The target is the RNA polymerase sigma-24 subunit (ECF subfamily) from Actinomycetota.

Target sequence: MDSIDTDNDACRRRFELLFDRHRRSVLGYLLRRTDDPADAADALAETFLVAWRRVDDVPDGDDARPWLFGVARRVLANQRRGERRRTVLSERLGQELAVQLPAVEPRTDGDSARIRAALRRLSREDREVLLLAGWEELTPAQIAVVLGVRGVAVRSRLHRARRRLRAELEREDAAAEPASAGASAPPDRAVFAAPAAPGRPAPQRHMDLAKENVR

Starting minibinder: MSRRRGRFDRRDPEDIRRYVAEIYGEVQRYLRELGPNDEQVRDAIIAVLNGETPEQAAARRAREARRRAA

Folding the sequences together gives this model.
């Protein structure tokens, strides 16, 4: 048995497990942070290219996910600085998405649109820590890995970001009647693609939710 | 570069090209399935505002699912 062939098989198998187990959560992370699905696809490919090249560096078990999110975060930072160009694969994805039409696209209700608007008004730093906690469902220790900071700093950032999110939700409540009555503005930084859809009045019960979570 | 042997060349695009092609199919499927998910958004905001751990959020979701099925 040639140990070199065994090493290659082990590395390939390890990458396959990482990709199969984590591709969907990494894609969700990227889609929530990009306006164009082609950019999310490029960042997903780049993230797993890094994982491929560094497969021996990827932690075992539960630590693989925050490691991958850390790579994805750096890939997005590079993308925003314009340090890479769209690839042929990215352009092909954009064309395929434009051709494939959903039969019916789900509509965003008024509460969801309000929450997205509040998140969009936060600084990138505050929004990121909240997304990592609520959507990626990471513990503060795992968030510390993604952000490259100490755990105590994460808890402080979460506390501040929660306070600011609550204030933004209260601001959206004060404006909800005009916002929910008119045609919806396109979500410029939307995590989800949204068609132009007229808004209906916000559900009463979500207003009470914001009041229940006092500082 | 030797056949089948050698060091796994992590920079070789042919070794990962299969998985990159799958990424674009996954994006299309996710956009159809994951679309605007208002329940996920409301769930995440509750967890964030209440400081729920992932285990606490999962337990709350399970209670809500049981209530909806009743």
């Amino acid at each position: 048995m040639d140990s070199i062939d065994t090493d290659n098989d082990a590395c390939r198998r390890r990458f396959e497990l990482l990709f199969d187990r984590h591709r969907r959560s990494v894609l969700g992370y990227l889609l929530r942070r990009t306006d164009d699905p082609a950019d999310a696809a490029d960042a997903l490919a780049e993230t797993f290219l890094v994982a491929w090249r560094r497969v021996d560096d990827v932690p075992d078990g539960d630590d693989a996910r925050p490691w991958l999110f850390g790579v994805a975060r750096r890939v997005l930072a590079n993308q925003r600085r314009g340090e890479r160009r769209r690839t042929v694969l990215s352009e092909r994805l954009g064309q395929e998405l434009a051709v494939q039409l959903p039969a019916v696209e789900p509509r965003t209700d008024g509460d969801s649109a309000r929450i997205r608007a509040a998140l969009r008004r936060l600084s990138r730093e505050d929004r990121e820590v909240l997304l990592l906690a609520g959507w990626e469902e990471l513990t503060p220790a795992q968030i510390a890995v993604v952000l490259g900071v100490r755990g105590v700093a994460v808890r402080s950032r979460l506390h501040r970001a929660r306070r600011r999110l609550r204030a933004e939700l209260e601001r959206e409540d004060a404006a909800a009647e005009p916002a929910s009555a008119g045609a919806s503005a396109p979500p410029d930084r939307a995590v989800f693609a949204a068609p132009a859809a007229p808004g209906r009045p916000a559900p009463q019960r979500h207003m009470d939710l914001a009041k229940e979570n006092v500082r | 570069m030797s056949r089948r042997r050698g060091r796994f060349d992590r920079r070789d695009p042919e070794d990962i090209r299969r998985y990159v092609a799958e990424i674009y199919g996954e994006v299309q499927r996710y956009l159809r399935e994951l679309g605007p998910n208002d329940e996920q958004v409301r769930d995440a905001i509750i967890a964030v505002l209440n400081g729920e751990t992932p285990e606490q959020a999962a337990a709350r979701r399970a209670r809500e699912a049981r209530r909806r099925a009743a």

All structures and binding changes here are computed predictions, not measurements.

Asp38Gly loosens the binder's predicted hold compared with the starting design, our first reference. In binder helix 2, Asp38 hydrogen-bonds to target Ser112 and the Asp109 backbone and forms a salt bridge with Arg116. Glycine yields no reliable pose, plausibly because it removes that side chain and destabilizes the helix.

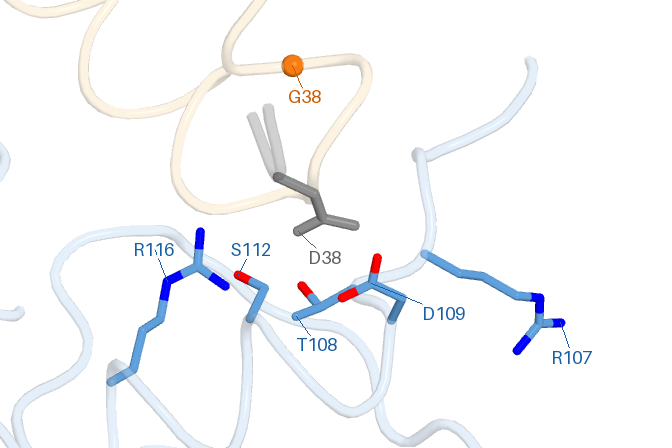
Asp38Gly overlaid on the reference pose near target Ser112 and Arg116, with the old residue gray, the new orange and the target blue. Each close-up shows one of several predicted models, with close polar atoms joined by dashes; the text follows the consensus of the predictions, so the two can differ.

Ile23Val with Asp38Gly makes for a worse predicted binder. Ile23, in binder helix 1, rests against target Phe19, Leu44 and Ala45. Valine is shorter, but this candidate cannot be placed confidently and Asp38Gly already hurts alone, so valine's effect is unclear.

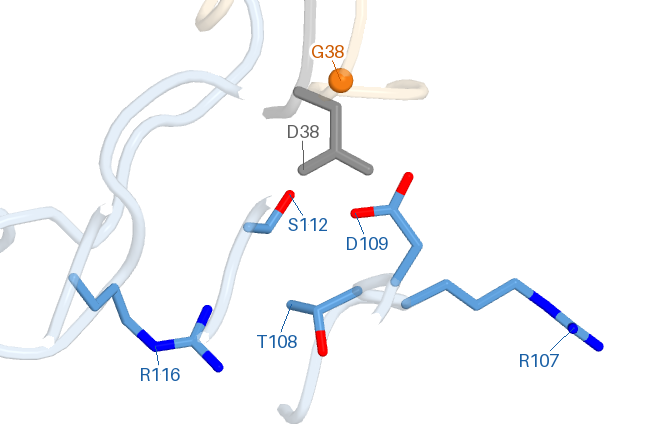
Asp38Gly beside target Asp109, Ser112 and Arg116.

With Arg10Phe in place, the binder is predicted to outbind the reference by far. This loop arginine contacts target Trp52 and pairs with Asp56, whereas phenylalanine nestles against Phe15, Leu49 and Trp52. The pose shifts, bringing binder Phe8 onto target Phe15 and Phe19. Covering this hydrophobic patch seems worth more than the salt bridge, and this candidate becomes the reference.

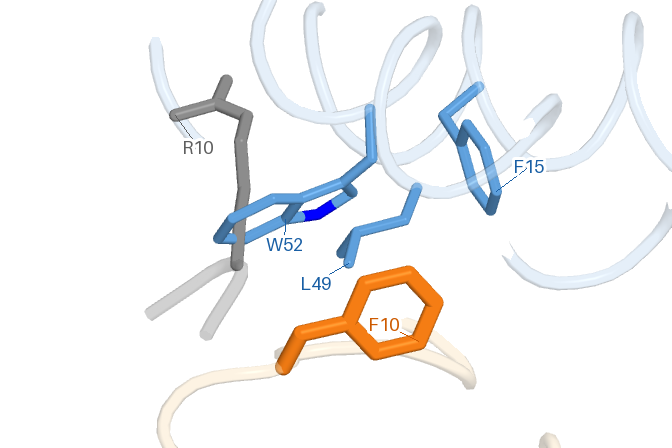
Arg10Phe against target Phe15, Leu49 and Trp52, with the old binder overlaid on the new pose.

Carrying Phe8Arg and Glu26Leu, the binder is expected to attach far less firmly. Arg8 gives up the aromatic packing on target Phe15 and Phe19 and only grazes Arg12. In helix 1, Leu26 touches target Arg23 and Leu27 but forfeits salt bridges to Arg23 and Arg24. Either substitution could be responsible.

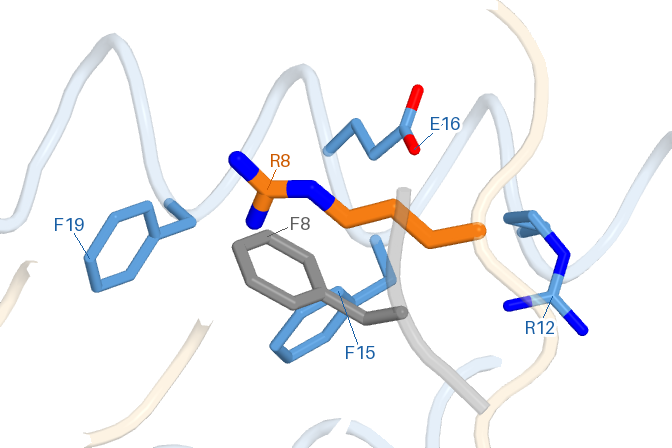
Phe8Arg near target Arg12, Phe15 and Phe19.

Ile23Thr with Val41Leu is a large predicted loss for binding. The smaller, polar Thr23 keeps target Phe19 but loses Ala41, Leu44, Ala45 and Leu93. In helix 2, Val41 fits against target Ser112 and Ile115, while leucine contacts Ile115, Arg116 and Trp135 in a shifted pose. Lost packing and added bulk may both contribute.

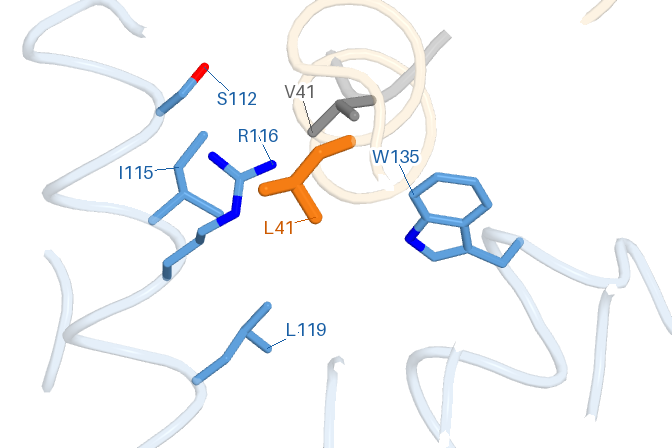
Val41Leu among target Ser112, Ile115, Arg116 and Trp135.

If the binder takes Phe8Met and Asp9Thr, it is predicted to bind much less strongly. Met8 keeps target Phe19 but leaves Phe15, and Thr9 cannot reproduce aspartate's salt bridge to target Arg12. Binder Phe10 also slips off target Leu49, suggesting that the pair unsettles the whole loop.

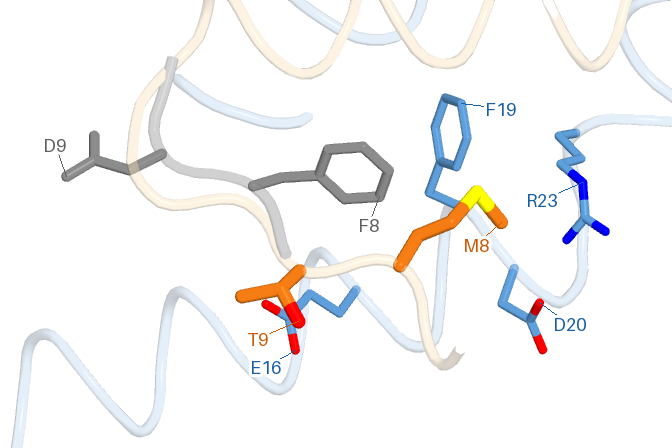
Phe8Met and Asp9Thr near target Glu16, Phe19 and Arg23, with the old binder overlaid on the new pose.

Leu49Arg leaves the modelled hold much looser. In binder helix 2, Leu49 lies against target Leu165. Arginine exchanges that contact for a salt bridge to target Asp173, and the pose moves. The new charge pair apparently cannot make up for the hydrophobic packing.

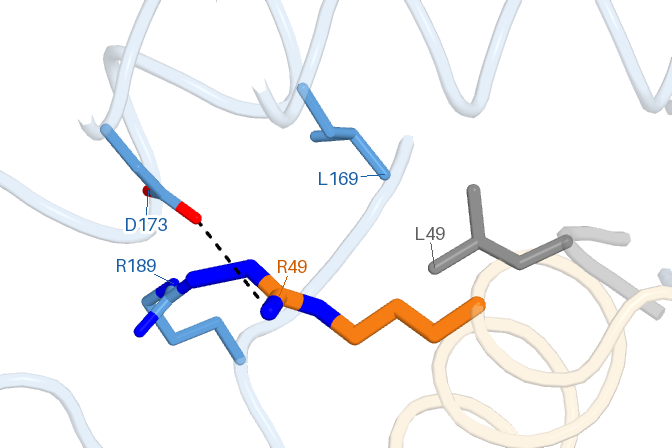
Leu49Arg near target Leu169 and Asp173, with the old binder overlaid on the new pose.

Against this target, Ile23Leu makes for a worse predicted binder. Leucine retains target Phe19, Leu44 and Ala45 but loses Ala41 and Leu93 as the pose shifts. The two side chains are the same size and similarly hydrophobic, so shape probably matters here.

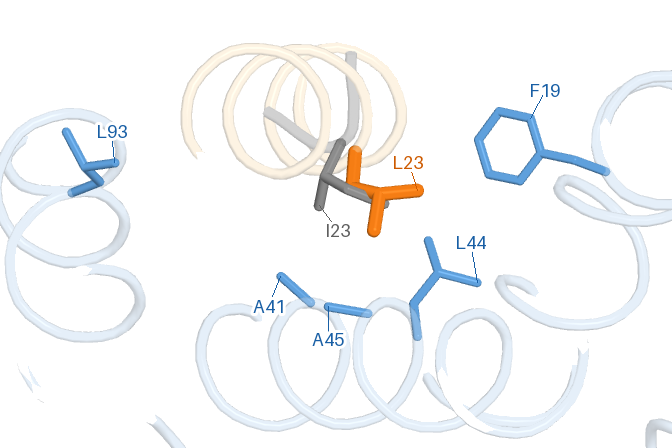
Ile23Leu among target Phe19, Ala41, Leu44, Ala45 and Leu93.

With Glu22Tyr and Pro36Tyr in place, the binder is predicted to fall far short of the reference. Glu22 in helix 1 touches target Phe19, and Pro36, in the following loop, touches target Arg107. No dependable pose emerges, so contacts cannot show which substitution is the problem.

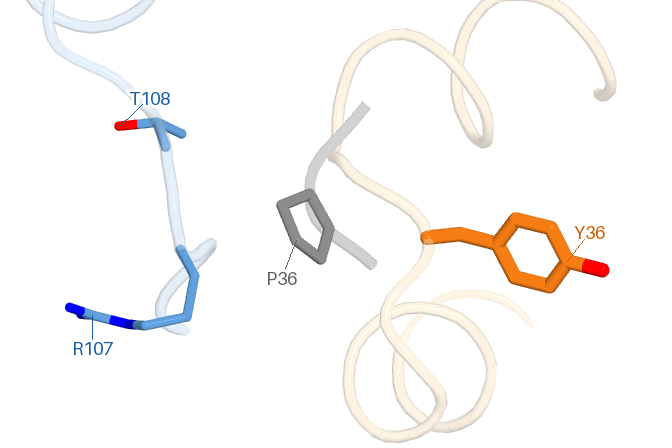
Pro36Tyr overlaid on the reference pose beside target Arg107 and Thr108.

Carrying Pro36Ala alone, the binder is expected to attach far less firmly, again without a trustworthy pose. Besides touching target Arg107, proline restricts the backbone and may orient the two flanking helices. Neither alanine nor tyrosine would supply that restraint.

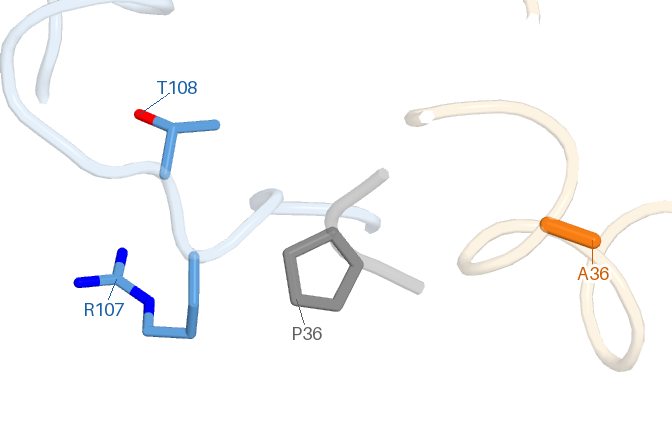
Pro36Ala overlaid on the reference pose beside target Arg107 and Thr108.

Leu34Phe is roughly binding-neutral in the prediction. Neither side chain at this loop position makes lasting contact with the target, which may explain the tolerance. Binder Asp38 loses contacts with target Thr108 and Asp109 at no evident cost. The reference keeps leucine.

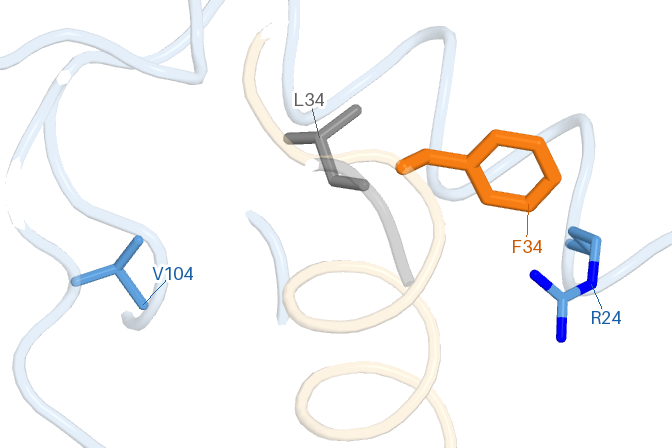
Leu34Phe with target Arg24 and Val104.

Given Ile23Lys, the binder is predicted to bind far less strongly. Isoleucine sits among target Phe19, Ala41, Leu44, Ala45 and Leu93, all nonpolar. The lysine candidate has no reliable pose to inspect, but burying a charge in that pocket would probably be costly.

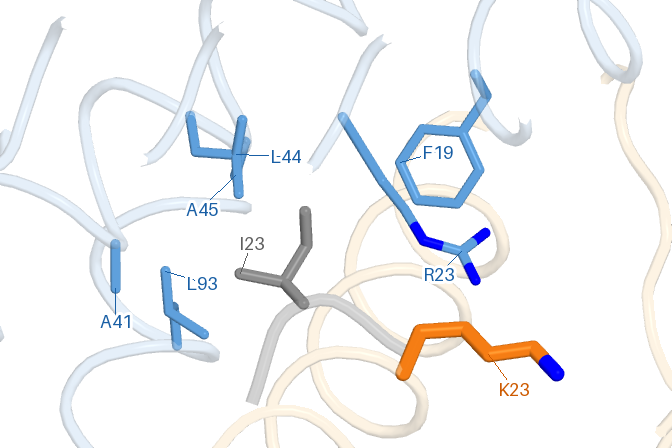
Ile23Lys overlaid on the reference pose among target Phe19, Ala41, Leu44, Ala45 and Leu93.

Asp9Asn with Arg61Met leaves the predicted hold looser. Each substitution removes a charge and a salt bridge: Asn9 merely brushes target Arg12, and Met61, in helix 3, lets go of target Glu137. Weaker electrostatic pairing is a likely cause, though the two effects cannot be separated.

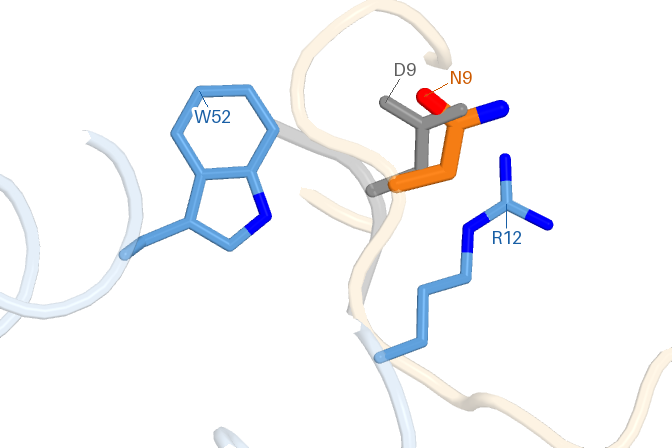
Asp9Asn with target Arg12 and Trp52.

Tyr30Val with Val41Lys makes for a much worse predicted binder. In helix 1, Val30 still touches target Arg24, Leu27 and Leu31 but loses tyrosine's contact with Gly28. Lys41 leaves target Ser112 and Ile115 for Trp135 and brings its positive charge close to Arg116. Reduced coverage and charge repulsion are both plausible causes.

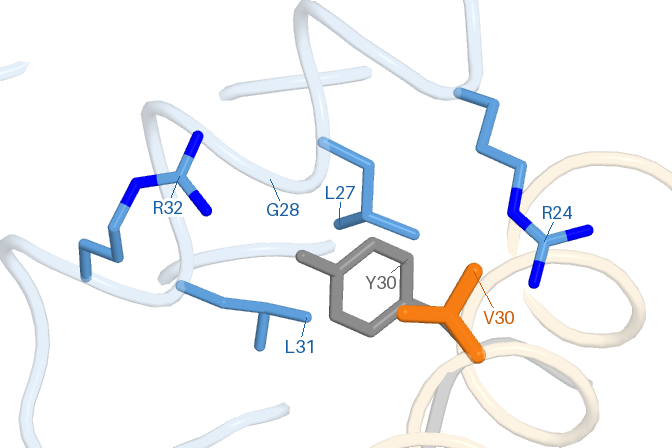
Tyr30Val against target Arg24, Leu27, Gly28 and Leu31.

With Glu26Met and Asn37Asp in place, the binder is predicted to outbind the reference. Met26 gives up the salt bridges to target Arg23 and Arg24, but stays against Arg23 and reaches the hydrophobic Leu44. In the loop before helix 2, Asn37 has no consistent partner, whereas aspartate pairs with target Arg107 and Arg116. Either change could account for the gain, and both go into the new reference.

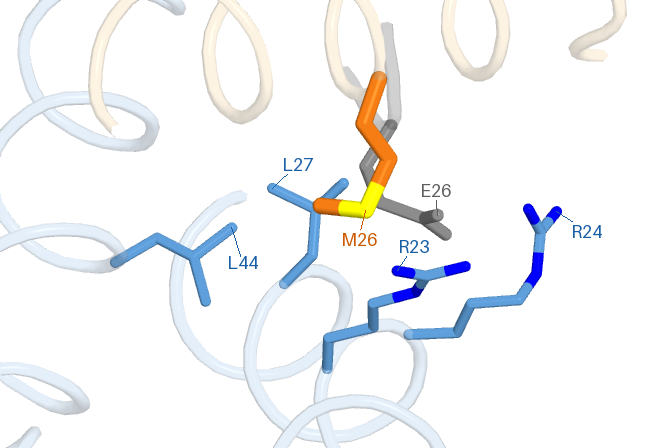
Glu26Met among target Arg23, Arg24, Leu27 and Leu44.

Carrying Ile45Lys, the binder is expected to attach about as firmly. This helix 2 position keeps its contact with target Ile115 and trades Leu165 for Leu169. Lysine's long carbon chain can presumably stand in for isoleucine here. The reference is unchanged.

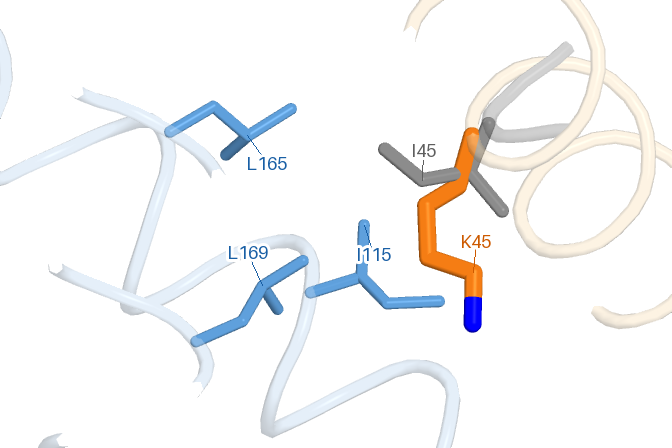
Ile45Lys beside target Ile115, Leu165 and Leu169.

Ile23Pro with Val41Ser is a large computed loss for binding. Pro23 retains only target Phe19, losing Ala41, Leu44 and Ala45, and proline is likely to distort helix 1. Ser41 just skims target Ser112 and Ile115, where valine packs. The pose shifts, and neither substitution can be singled out.

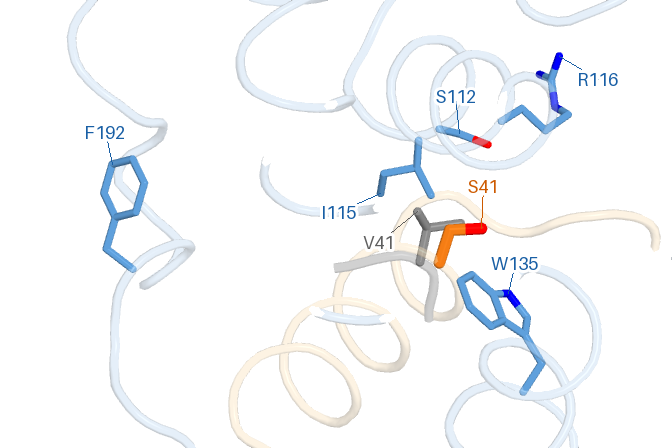
Val41Ser near target Ser112, Ile115 and Trp135.

If the binder takes Val20Met, it is predicted to bind about as strongly. In helix 1, valine touches target Leu89 and Leu93, while methionine touches Ser90 and Leu93. The longer side chain seems to relocate a contact without adding much, and valine stays.

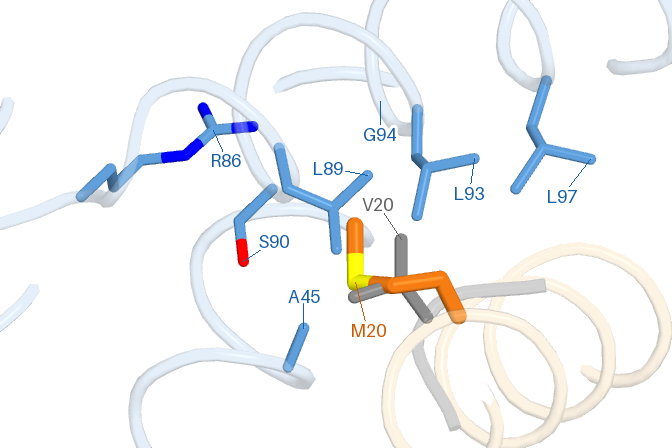
Val20Met near target Leu89, Ser90 and Leu93.

The best design in the series carries Arg10Phe, Glu26Met and Asn37Asp, and is predicted to bind far better than the start.

Final minibinder: MSRRRGRFDFRDPEDIRRYVAEIYGMVQRYLRELGPDDEQVRDAIIAVLNGETPEQAAARRAREARRRAA

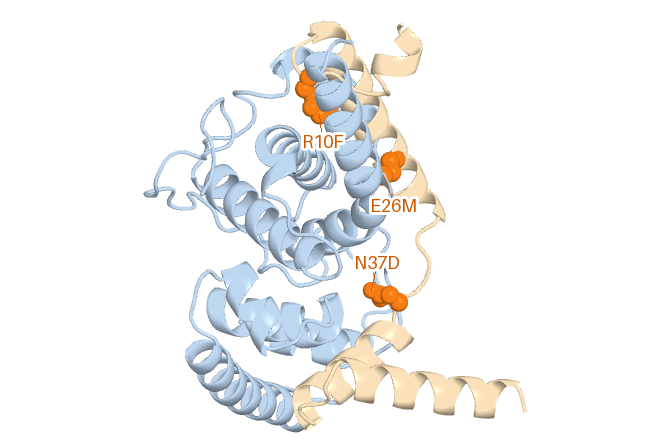
The final complex, with the target pale blue, the binder pale orange, and Arg10Phe, Glu26Met and Asn37Asp as orange spheres.

The predictions favor aromatic side chains at binder positions 8 and 10, covering target Phe15, Phe19, Leu49 and Trp52, with the clearest evidence for Phe10. In helix 1 they favor isoleucine at 23, where even leucine does worse, and possibly a large ring at 30. Proline is preferred at loop position 36. Helix 2 does best with Asp38 facing target Ser112 and Arg116, leucine at 49 against target Leu165, and probably a compact nonpolar side chain at 41. Binder Met26 and Asp37 are supported as a pair, as are the salt bridges from binder Asp9 and Arg61.

Binder positions 20, 34 and 45 tolerate the substitutions tried. The predictions argue against a positive charge at 10, 23 or 49, glycine at 38 and replacing Pro36, and, less certainly, against polar or bulkier side chains at 41.